# Recognition of a bacterial MOSC domain protein by a minibinder

The target was a bacterial MOSC domain protein.

Target sequence: MPQVARLTVYPIKSLDGIPLSEVRLTAGGTLEGDRRYALVDAEGKRVNGKRHAAVHRLRARFDPQLGQVQLWGDGKAAQFDLQQQRDALQTWLSDWFGFPVQLLEEPLRGFPDDPYADGPTLISTATLETVAGWFPNLTLEAVRQRFRMNIELSDCSAFWEDRLFARADQGVRFRIGEVELLGLNPCARCVVPSRDPLSGEAYPGFQKHFVAQRQKTLPPWAEASRFDHFYRLGINTWIPRTETGKHLRVGDPVEILGVEPLSLYPELSRIPG

Starting binder sequence: MKAKLNQEQFEKMLDLIEEYYKKNNPDVELDEDYVKELFKKVMPDADDDFIDELYEHQSDQVDSMAEEFKDIYR

The two are predicted to dock like this:
Amino acid sequence: MPQVARLTVYPIKSLDGIPLSEVRLTAGGTLEGDRRYALVDAEGKRVNGKRHAAVHRLRARFDPQLGQVQLWGDGKAAQFDLQQQRDALQTWLSDWFGFPVQLLEEPLRGFPDDPYADGPTLISTATLETVAGWFPNLTLEAVRQRFRMNIELSDCSAFWEDRLFARADQGVRFRIGEVELLGLNPCARCVVPSRDPLSGEAYPGFQKHFVAQRQKTLPPWAEASRFDHFYRLGINTWIPRTETGKHLRVGDPVEILGVEPLSLYPELSRIPG
Amino acid sequence: MKAKLNQEQFEKMLDLIEEYYKKNNPDVELDEDYVKELFKKVMPDADDDFIDELYEHQSDQVDSMAEEFKDIYR
Repeated sequence: MPQVARLTVYPIKSLDGIPLSEVRLTAGGTLEGDRRYALVDAEGKRVNGKRHAAVHRLRARFDPQLGQVQLWGDGKAAQFDLQQQRDALQTWLSDWFGFPVQLLEEPLRGFPDDPYADGPTLISTATLETVAGWFPNLTLEAVRQRFRMNIELSDCSAFWEDRLFARADQGVRFRIGEVELLGLNPCARCVVPSRDPLSGEAYPGFQKHFVAQRQKTLPPWAEASRFDHFYRLGINTWIPRTETGKHLRVGDPVEILGVEPLSLYPELSRIPG
Repeated sequence: MKAKLNQEQFEKMLDLIEEYYKKNNPDVELDEDYVKELFKKVMPDADDDFIDELYEHQSDQVDSMAEEFKDIYR
């Protein structure tokens, strides 16, 4: 039976995350602290690893209460209180990036990558190990950092989590400990996984090799109609707002409850592919 | 359903974008007209309305492809 091996939140979107032993669900259907902050330039455009490779050279470390951040990269370092020293933090980041940067905050919903499938993302350790094996010289830890998932499962085979989606008009209802979730679709990936998590350096041919290997290894339980192409890894989820205030914990068991039509969830009026 | 690339078209787009950045300045972004030209090469039977729809839904994916080769050929 699969269980939660790791929980990770990324308090400032695109920057390093922090592992937690447990995390509360917000009224916005998210993990508390996950992508609570985002960085934008003077035009309001996101500052992220996709658009700015320099983001990969910036390290962030948070305290467990998510009130303080240590930042360092390119021989510069600083520490800031996220509530009390926001102006100083923005000035330091602007200096580091070489252009004006502002810190935005959304306390409940955060800044999810997918505004419709806005629950935590999920993968298994066995899947990450398998992907690491596709690429010479990539370690499990490097792959983990490249793919930036929230929930990592143990005690299951590679791609077990591909059970957590069905046809496009359906979701897979499942439970983690006391929390009920809906699995929606395999996550389409961007350029970020192709870059070294510490230097930002490209792994040559990453996307082409990834899709070839993913196609060869697609498990028989994965709904094939969700793979028009194979640059997909991990699972997008959605958490019913009735689950607000519950906790996810390392060690929680995972149980599939069944397949349901998405029409039962009017809050999901539109699900991007 | 959204207009999307299948696996063969995805791989061909990667090849075409790589060929572009082997020959051109990696600081140059692929503009909308050029991306639509590439879509027509991988989907020669698609009409202009489908190509427009494909661009609306897949331009972020194409940007991710381009970013990989801009990194490599820089």

All structures and outcomes described here were predicted by computation, and none was measured in an experiment.

## The first and third helices

Trial 1 changed glutamate 11 to leucine in the binder's first helix, where the glutamate had rested against the target's Val211. Compared with the starting design, the variant showed a gain in predicted affinity, and it became the baseline. Leu11 kept the contact with Val211, and the binder's Gln7 gained a hydrogen bond to the target's Gln215. Leucine was probably a better neighbour for valine than a carboxylate, which is costly to shield from water.

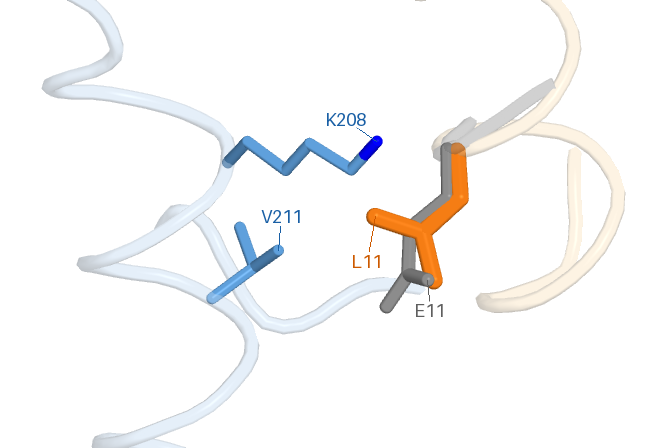
Glutamate 11 to leucine beside the target's Lys208 and Val211, with the old side chain in gray, the new one in orange and target residues in blue. The close-ups each come from a single predicted structure, whose polar contacts are dashed; the text goes by what most predictions agree on, which may be fewer bonds.

Trial 2 changed aspartate 71 to serine in the binder's third helix. The aspartate had formed a salt bridge with the target's Arg195 and lain against its Ala202. With serine swapped in, the design was predicted to bind much like the baseline, which was retained. Ser71 only grazed those residues, while the binder's Gln61 settled against the target's His229 and the binder's Glu68 gained a hydrogen bond to the target's backbone at Gly205. Either the salt bridge was worth little or these contacts made up for it.

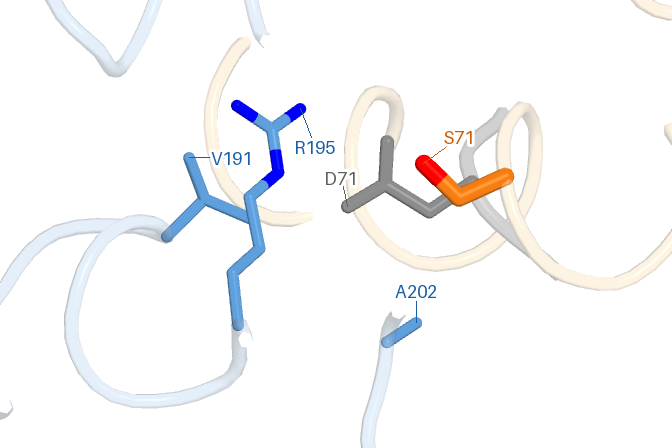
Aspartate 71 to serine, with the target's Val191, Arg195 and Ala202.

Trial 3 changed glutamine 7 to asparagine in the binder's first helix. The glutamine had packed against and hydrogen-bonded to the target's Val211, Gln215 and Phe230, while its backbone paired with that of the target's Asp228. The predicted result was a gain in affinity, and the change was carried forward.

Asn7 gave up Val211 and the packing against Gln215, but kept the other contacts and now touched the target's His229. The binder's Glu68 also gained the hydrogen bond to Gly205. The shorter amide may have fitted the target's loop more neatly, with less flexibility to lose on binding.

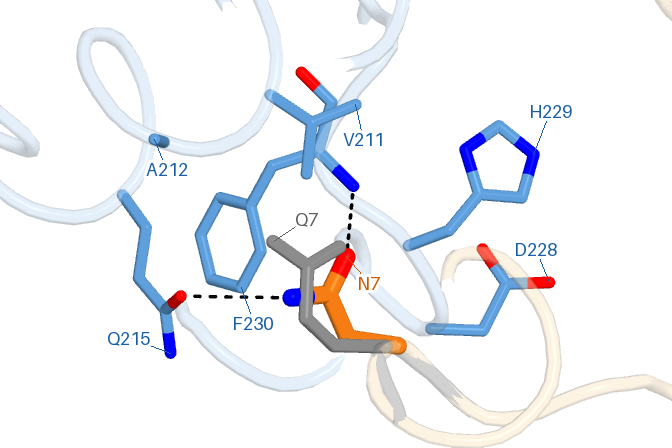
Glutamine 7 to asparagine, with the target's Val211, Gln215, Asp228, His229 and Phe230.

## The amino terminus and the end of the third helix

Trial 4 changed lysine 2 to phenylalanine in the binder's opening loop, where the lysine had leaned on the target's Pro272. Set against the baseline, the variant's modelled binding was judged about equivalent, and the lysine stayed. Phe2 merely brushed the target's Ile271, apparently finding no pocket for its ring.

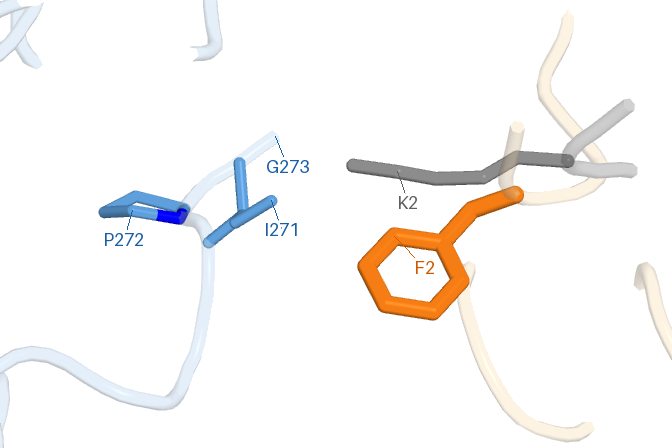
Lysine 2 to phenylalanine, with the target's Ile271, Pro272 and Gly273.

Trial 5 combined lysine 4 to arginine, leucine 11 to tryptophan and glutamate 68 to isoleucine. The lysine had touched the target's Asp228, and the leucine its Lys208 and Val211. The glutamate had hydrogen-bonded to the target's backbone at Gly205, Phe206 and Gln207, and had also bonded to and packed against the Gln207 side chain. Relative to the baseline, this binder showed a large loss of predicted affinity and was set aside. It could not be placed reliably on the target. Removing the glutamate's hydrogen bonds was a plausible cause, though the trial did not separate the changes.

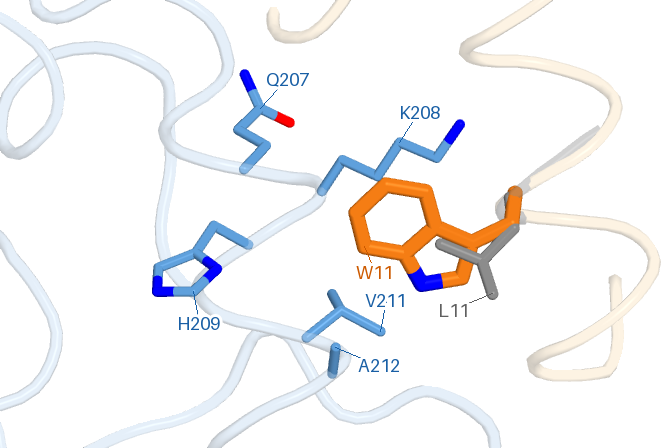
Leucine 11 to tryptophan, with the variant laid onto the earlier design's pose near the target's Gln207, Lys208 and Val211.

Trial 6 changed aspartate 71 to glutamate, lengthening the binder side chain that had met the target's Arg195 and Ala202. With glutamate in place, the design was expected to bind about as well as the baseline, which stood. Glu71 still touched Ala202 but made no salt bridge, again suggesting that this ion pair contributed little.

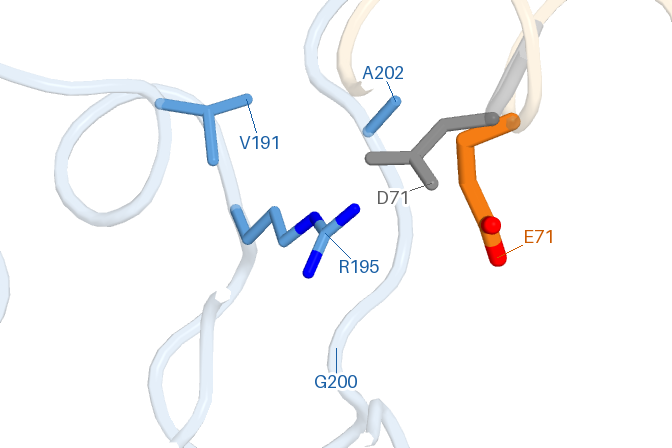
Aspartate 71 to glutamate, with the target's Val191, Arg195, Gly200 and Ala202.

Trial 7 changed glutamate 68 to methionine alone, at the binder position that had hydrogen-bonded along the target from Gly205 to Gln207. The computed result was a large loss of affinity, and the glutamate was kept. No dependable binding pose emerged. Methionine has similar reach but lacks the carboxylate that accepts hydrogen bonds from backbone amides, so the site probably required polar bonding as well as bulk.

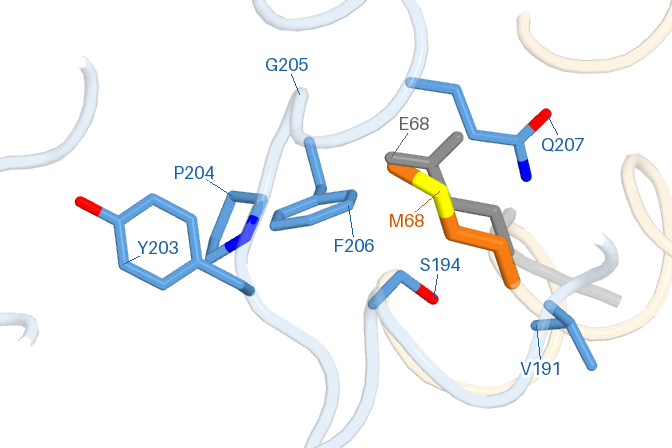
Glutamate 68 to methionine, with the target's Val191, Ser194 and Tyr203 through Gln207.

## The middle of the third helix and the face of the first

Trial 8 changed glutamine 61 to threonine in the binder's third helix. The glutamine had only skimmed the target's Ala188, Arg189, His229 and Tyr231. Weighed against the baseline, the variant's predicted binding was about the same, and it was not adopted. Thr61 made no lasting contact. Elsewhere the binder's Asp60 gained a salt bridge to the target's Lys50, and its Glu68 lost the bond to the target's Gly205. The glutamine's light contacts seemed dispensable.

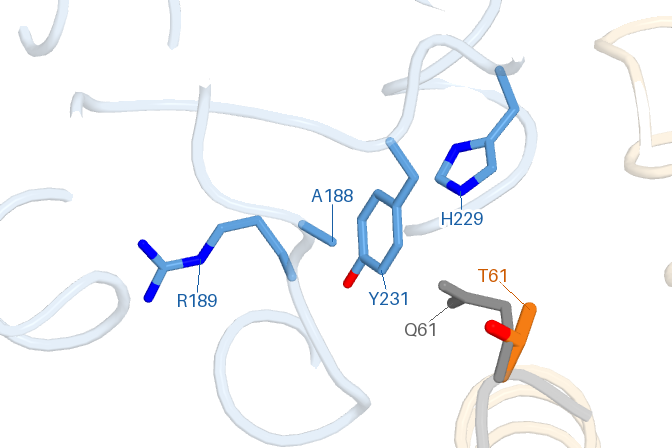
Glutamine 61 to threonine, with the target's Ala188, Arg189, His229 and Tyr231.

Trial 9 combined leucine 5 to methionine, phenylalanine 10 to leucine and aspartate 60 to serine. The binder's Leu5 and Asp60 had grazed the target's Asp228 and Lys50, respectively, while its Phe10 had nestled against the target's Val211, His229 and Tyr231. With these swapped in, the design ended up a far weaker binder in the prediction, and the baseline held.

Leu10 reached only His229, Met5 still grazed Asp228, and Ser60 had no steady partner. The lost aromatic packing was the likeliest explanation, since the other positions had been peripheral, but that change was not tested alone.

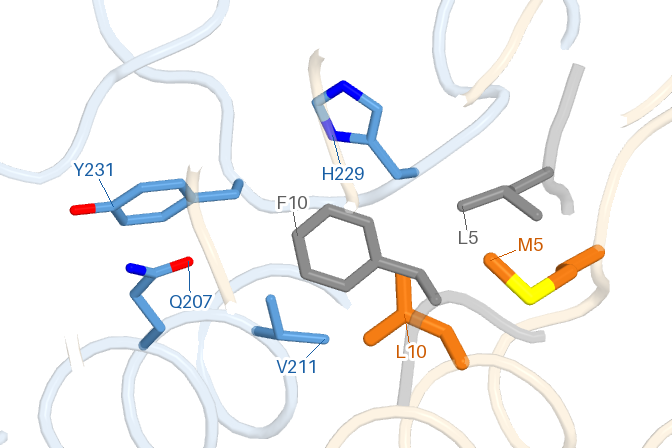
Phenylalanine 10 to leucine and leucine 5 to methionine, with the target's Gln207, Val211, His229 and Tyr231.

Trial 10 changed glutamine 61 to valine, again replacing the binder residue that had skimmed the target's Ala188, Arg189, His229 and Tyr231. The predicted result was near parity in affinity, leaving the baseline in place. Val61 did not engage the target, and the binder's Glu68 lost its bond to the target's Gly205. Like threonine, valine was probably too short to reach across.

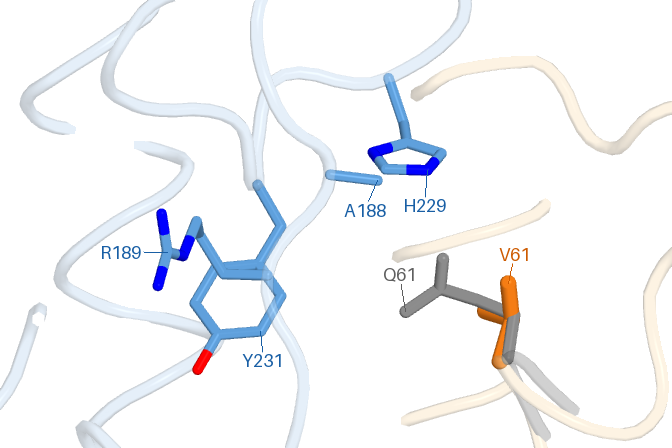
Glutamine 61 to valine, with the target's Ala188, Arg189, His229 and Tyr231.

Trial 11 combined asparagine 6 to aspartate, phenylalanine 10 to tryptophan and aspartate 15 to arginine. The asparagine had brushed the target's Asp228, the phenylalanine had lain against its Val211, His229 and Tyr231, and the aspartate had formed a salt bridge with its Lys208. Assessed against the baseline, the variant's modelled binding was judged far worse, and it was dropped.

Its position on the target was too uncertain to read contacts from. The larger ring may have been crowded, or the binder's Asp6 and Arg15 may have been repelled by the like charges opposite them. No single change could be blamed.

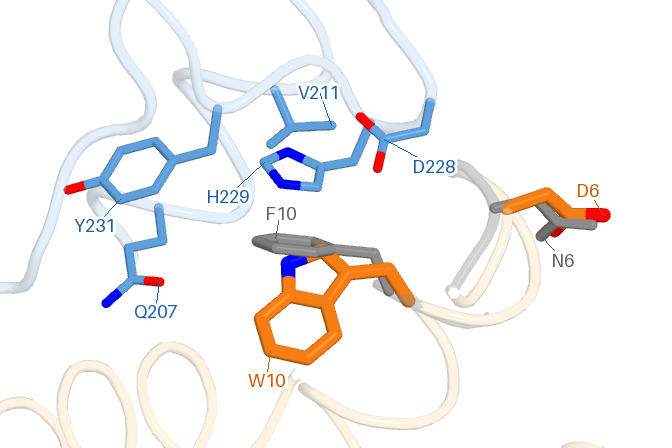
Phenylalanine 10 to tryptophan and asparagine 6 to aspartate, with the variant laid onto the earlier design's pose near the target's Val211, Asp228, His229 and Tyr231.

## Along both contact helices and in a loop between them

Trial 12 combined leucine 11 to methionine, aspartate 60 to glutamate and aspartate 71 to glutamine. The binder's Leu11 had touched the target's Lys208 and Val211, its Asp60 had grazed the target's Lys50, and its Asp71 had met the target's Arg195 and Ala202. Compared with the baseline, this binder showed essentially no change in predicted affinity and was not carried forward.

Met11 and Glu60 reproduced the earlier contacts. Gln71 stayed against Ala202 and hydrogen-bonded to Arg195 and the target's Gly200 backbone, while the binder's Glu68 lost its bond to the target's Gln207 backbone. Methionine appeared to be a workable nonpolar substitute, although offsetting effects could not be excluded.

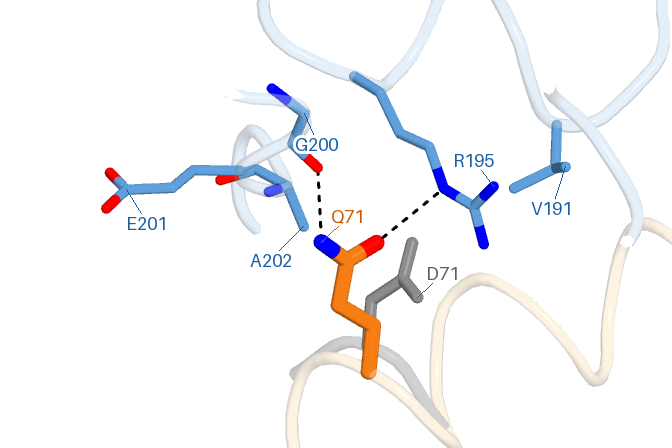
Aspartate 71 to glutamine, with the target's Arg195, Gly200, Glu201 and Ala202.

Trial 13 combined glutamine 58 to threonine, glutamine 61 to glutamate and glutamate 67 to glutamine in the binder's third helix. Gln58 had made no steady contact, Gln61 had skimmed the target around His229, and Glu67 had rested on the target's Val191 and formed a salt bridge with its Arg195. With these swapped in, the design ended up a stronger predicted binder and became the baseline.

Glu61 now hydrogen-bonded to His229, and Gln67 kept Val191 while exchanging the salt bridge for a hydrogen bond. Thr58 remained unengaged, and the binder's Glu68 lost its bond to the target's Gly205. The new bond to histidine was a plausible source of the gain, but the credit belonged to the changes as a set.

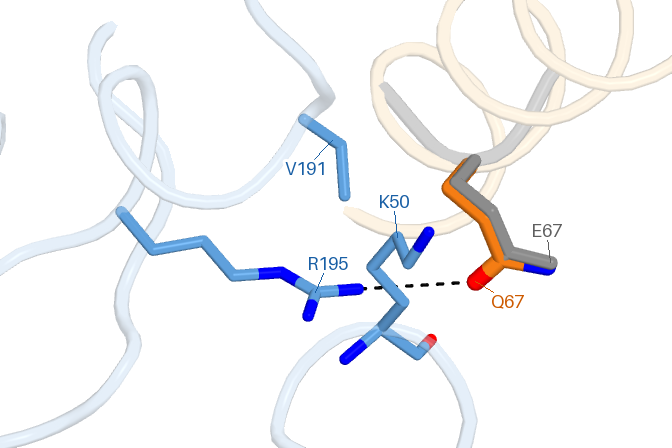
Glutamate 67 to glutamine, with the target's Lys50, Val191 and Arg195.

Trial 14 changed glutamate 68 to tryptophan. The binder's glutamate had bonded to the target's backbone at Phe206 and Gln207 and engaged the Gln207 side chain. The computed result was a steep loss of affinity, so the baseline stayed. No trustworthy arrangement of the complex was found. As with methionine, the missing carboxylate was the likely cause, perhaps compounded by the ring's bulk.

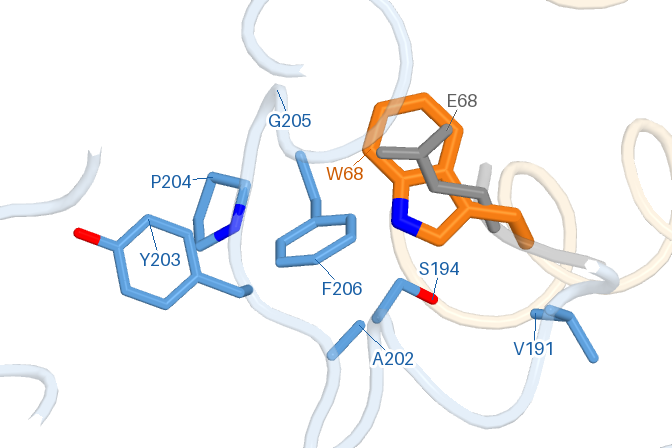
Glutamate 68 to tryptophan, with the target's Val191, Ser194 and Ala202 through Phe206.

Trial 15 changed methionine 43 to isoleucine at a binder loop position that had no lasting contact with the target. Set against the baseline, the variant's predicted binding was judged about equivalent, and the methionine remained. Ile43 found no partner either, presumably because it lay outside the interface.

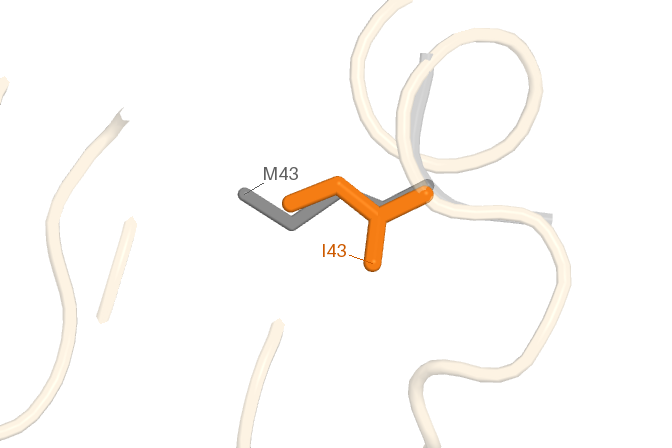
Methionine 43 to isoleucine, with no target residue near enough to be drawn.

Trial 16 combined phenylalanine 10 to leucine, leucine 11 to arginine and glutamate 61 to glycine. The phenylalanine had touched the target's Val211, His229 and Tyr231, the leucine had shared Val211, and the glutamate had bonded to His229. Relative to the baseline, this binder showed a large loss of predicted affinity and was discarded. It had no reliable pose to explain the loss. Removing the ring, placing a charge beside valine and loosening the third helix with glycine could each have contributed.

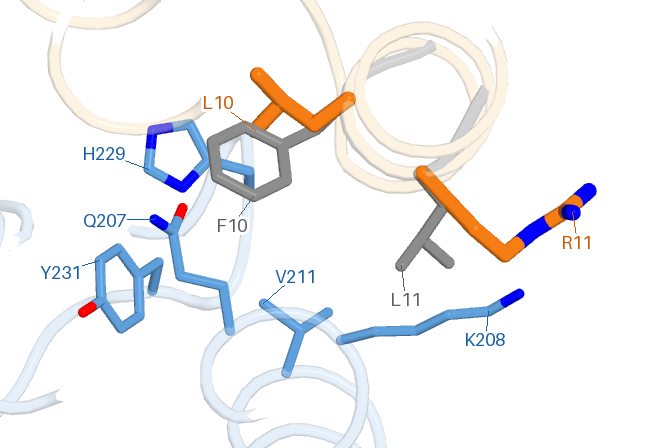
Phenylalanine 10 to leucine and leucine 11 to arginine, with the variant laid onto the earlier design's pose near the target's Lys208, Val211, His229 and Tyr231.

## The interface as a whole

The best design came from trial 13 and was predicted to bind far better than the start, with a confidently modelled interface. It carried glutamine 7 to asparagine, glutamate 11 to leucine, glutamine 58 to threonine, glutamine 61 to glutamate and glutamate 67 to glutamine.

Final binder sequence: MKAKLNNEQFLKMLDLIEEYYKKNNPDVELDEDYVKELFKKVMPDADDDFIDELYEHTSDEVDSMAQEFKDIYR

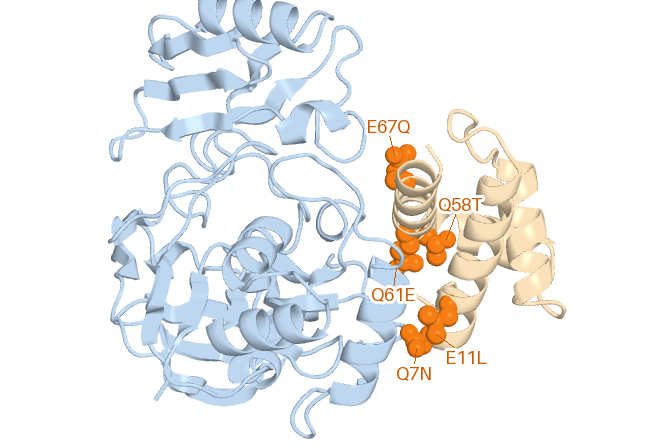
The whole final complex, with the target in pale blue, the binder in pale orange and the side chains that differ from the start as orange spheres.

On the binder's first helix, the predictions favored a short amide at position 7, bonding to the target's Gln215 and Phe230 backbone, and a nonpolar side chain such as leucine at position 11, against the target's Val211. They also favored keeping phenylalanine at position 10, against the target's Val211, His229 and Tyr231, although its replacements always came with other changes.

On the third helix, they most clearly favored glutamate at position 68, bonding to the target's backbone at Phe206 and Gln207. The binder's Glu61 and Gln67, facing the target's His229 and Arg195, were favored as a set with Thr58. Position 71 tolerated several polar side chains, and the changes at positions 2 and 43 made little difference. The binder's Leu14, Ser64 and Ile72 also lined the interface but were never varied.

The predictions argued most directly against a hydrophobic residue at binder position 68. On the weaker evidence of combined changes, they also argued against leucine or tryptophan at position 10, arginine or tryptophan at position 11, and reversing the charge of Asp15 opposite the target's Lys208.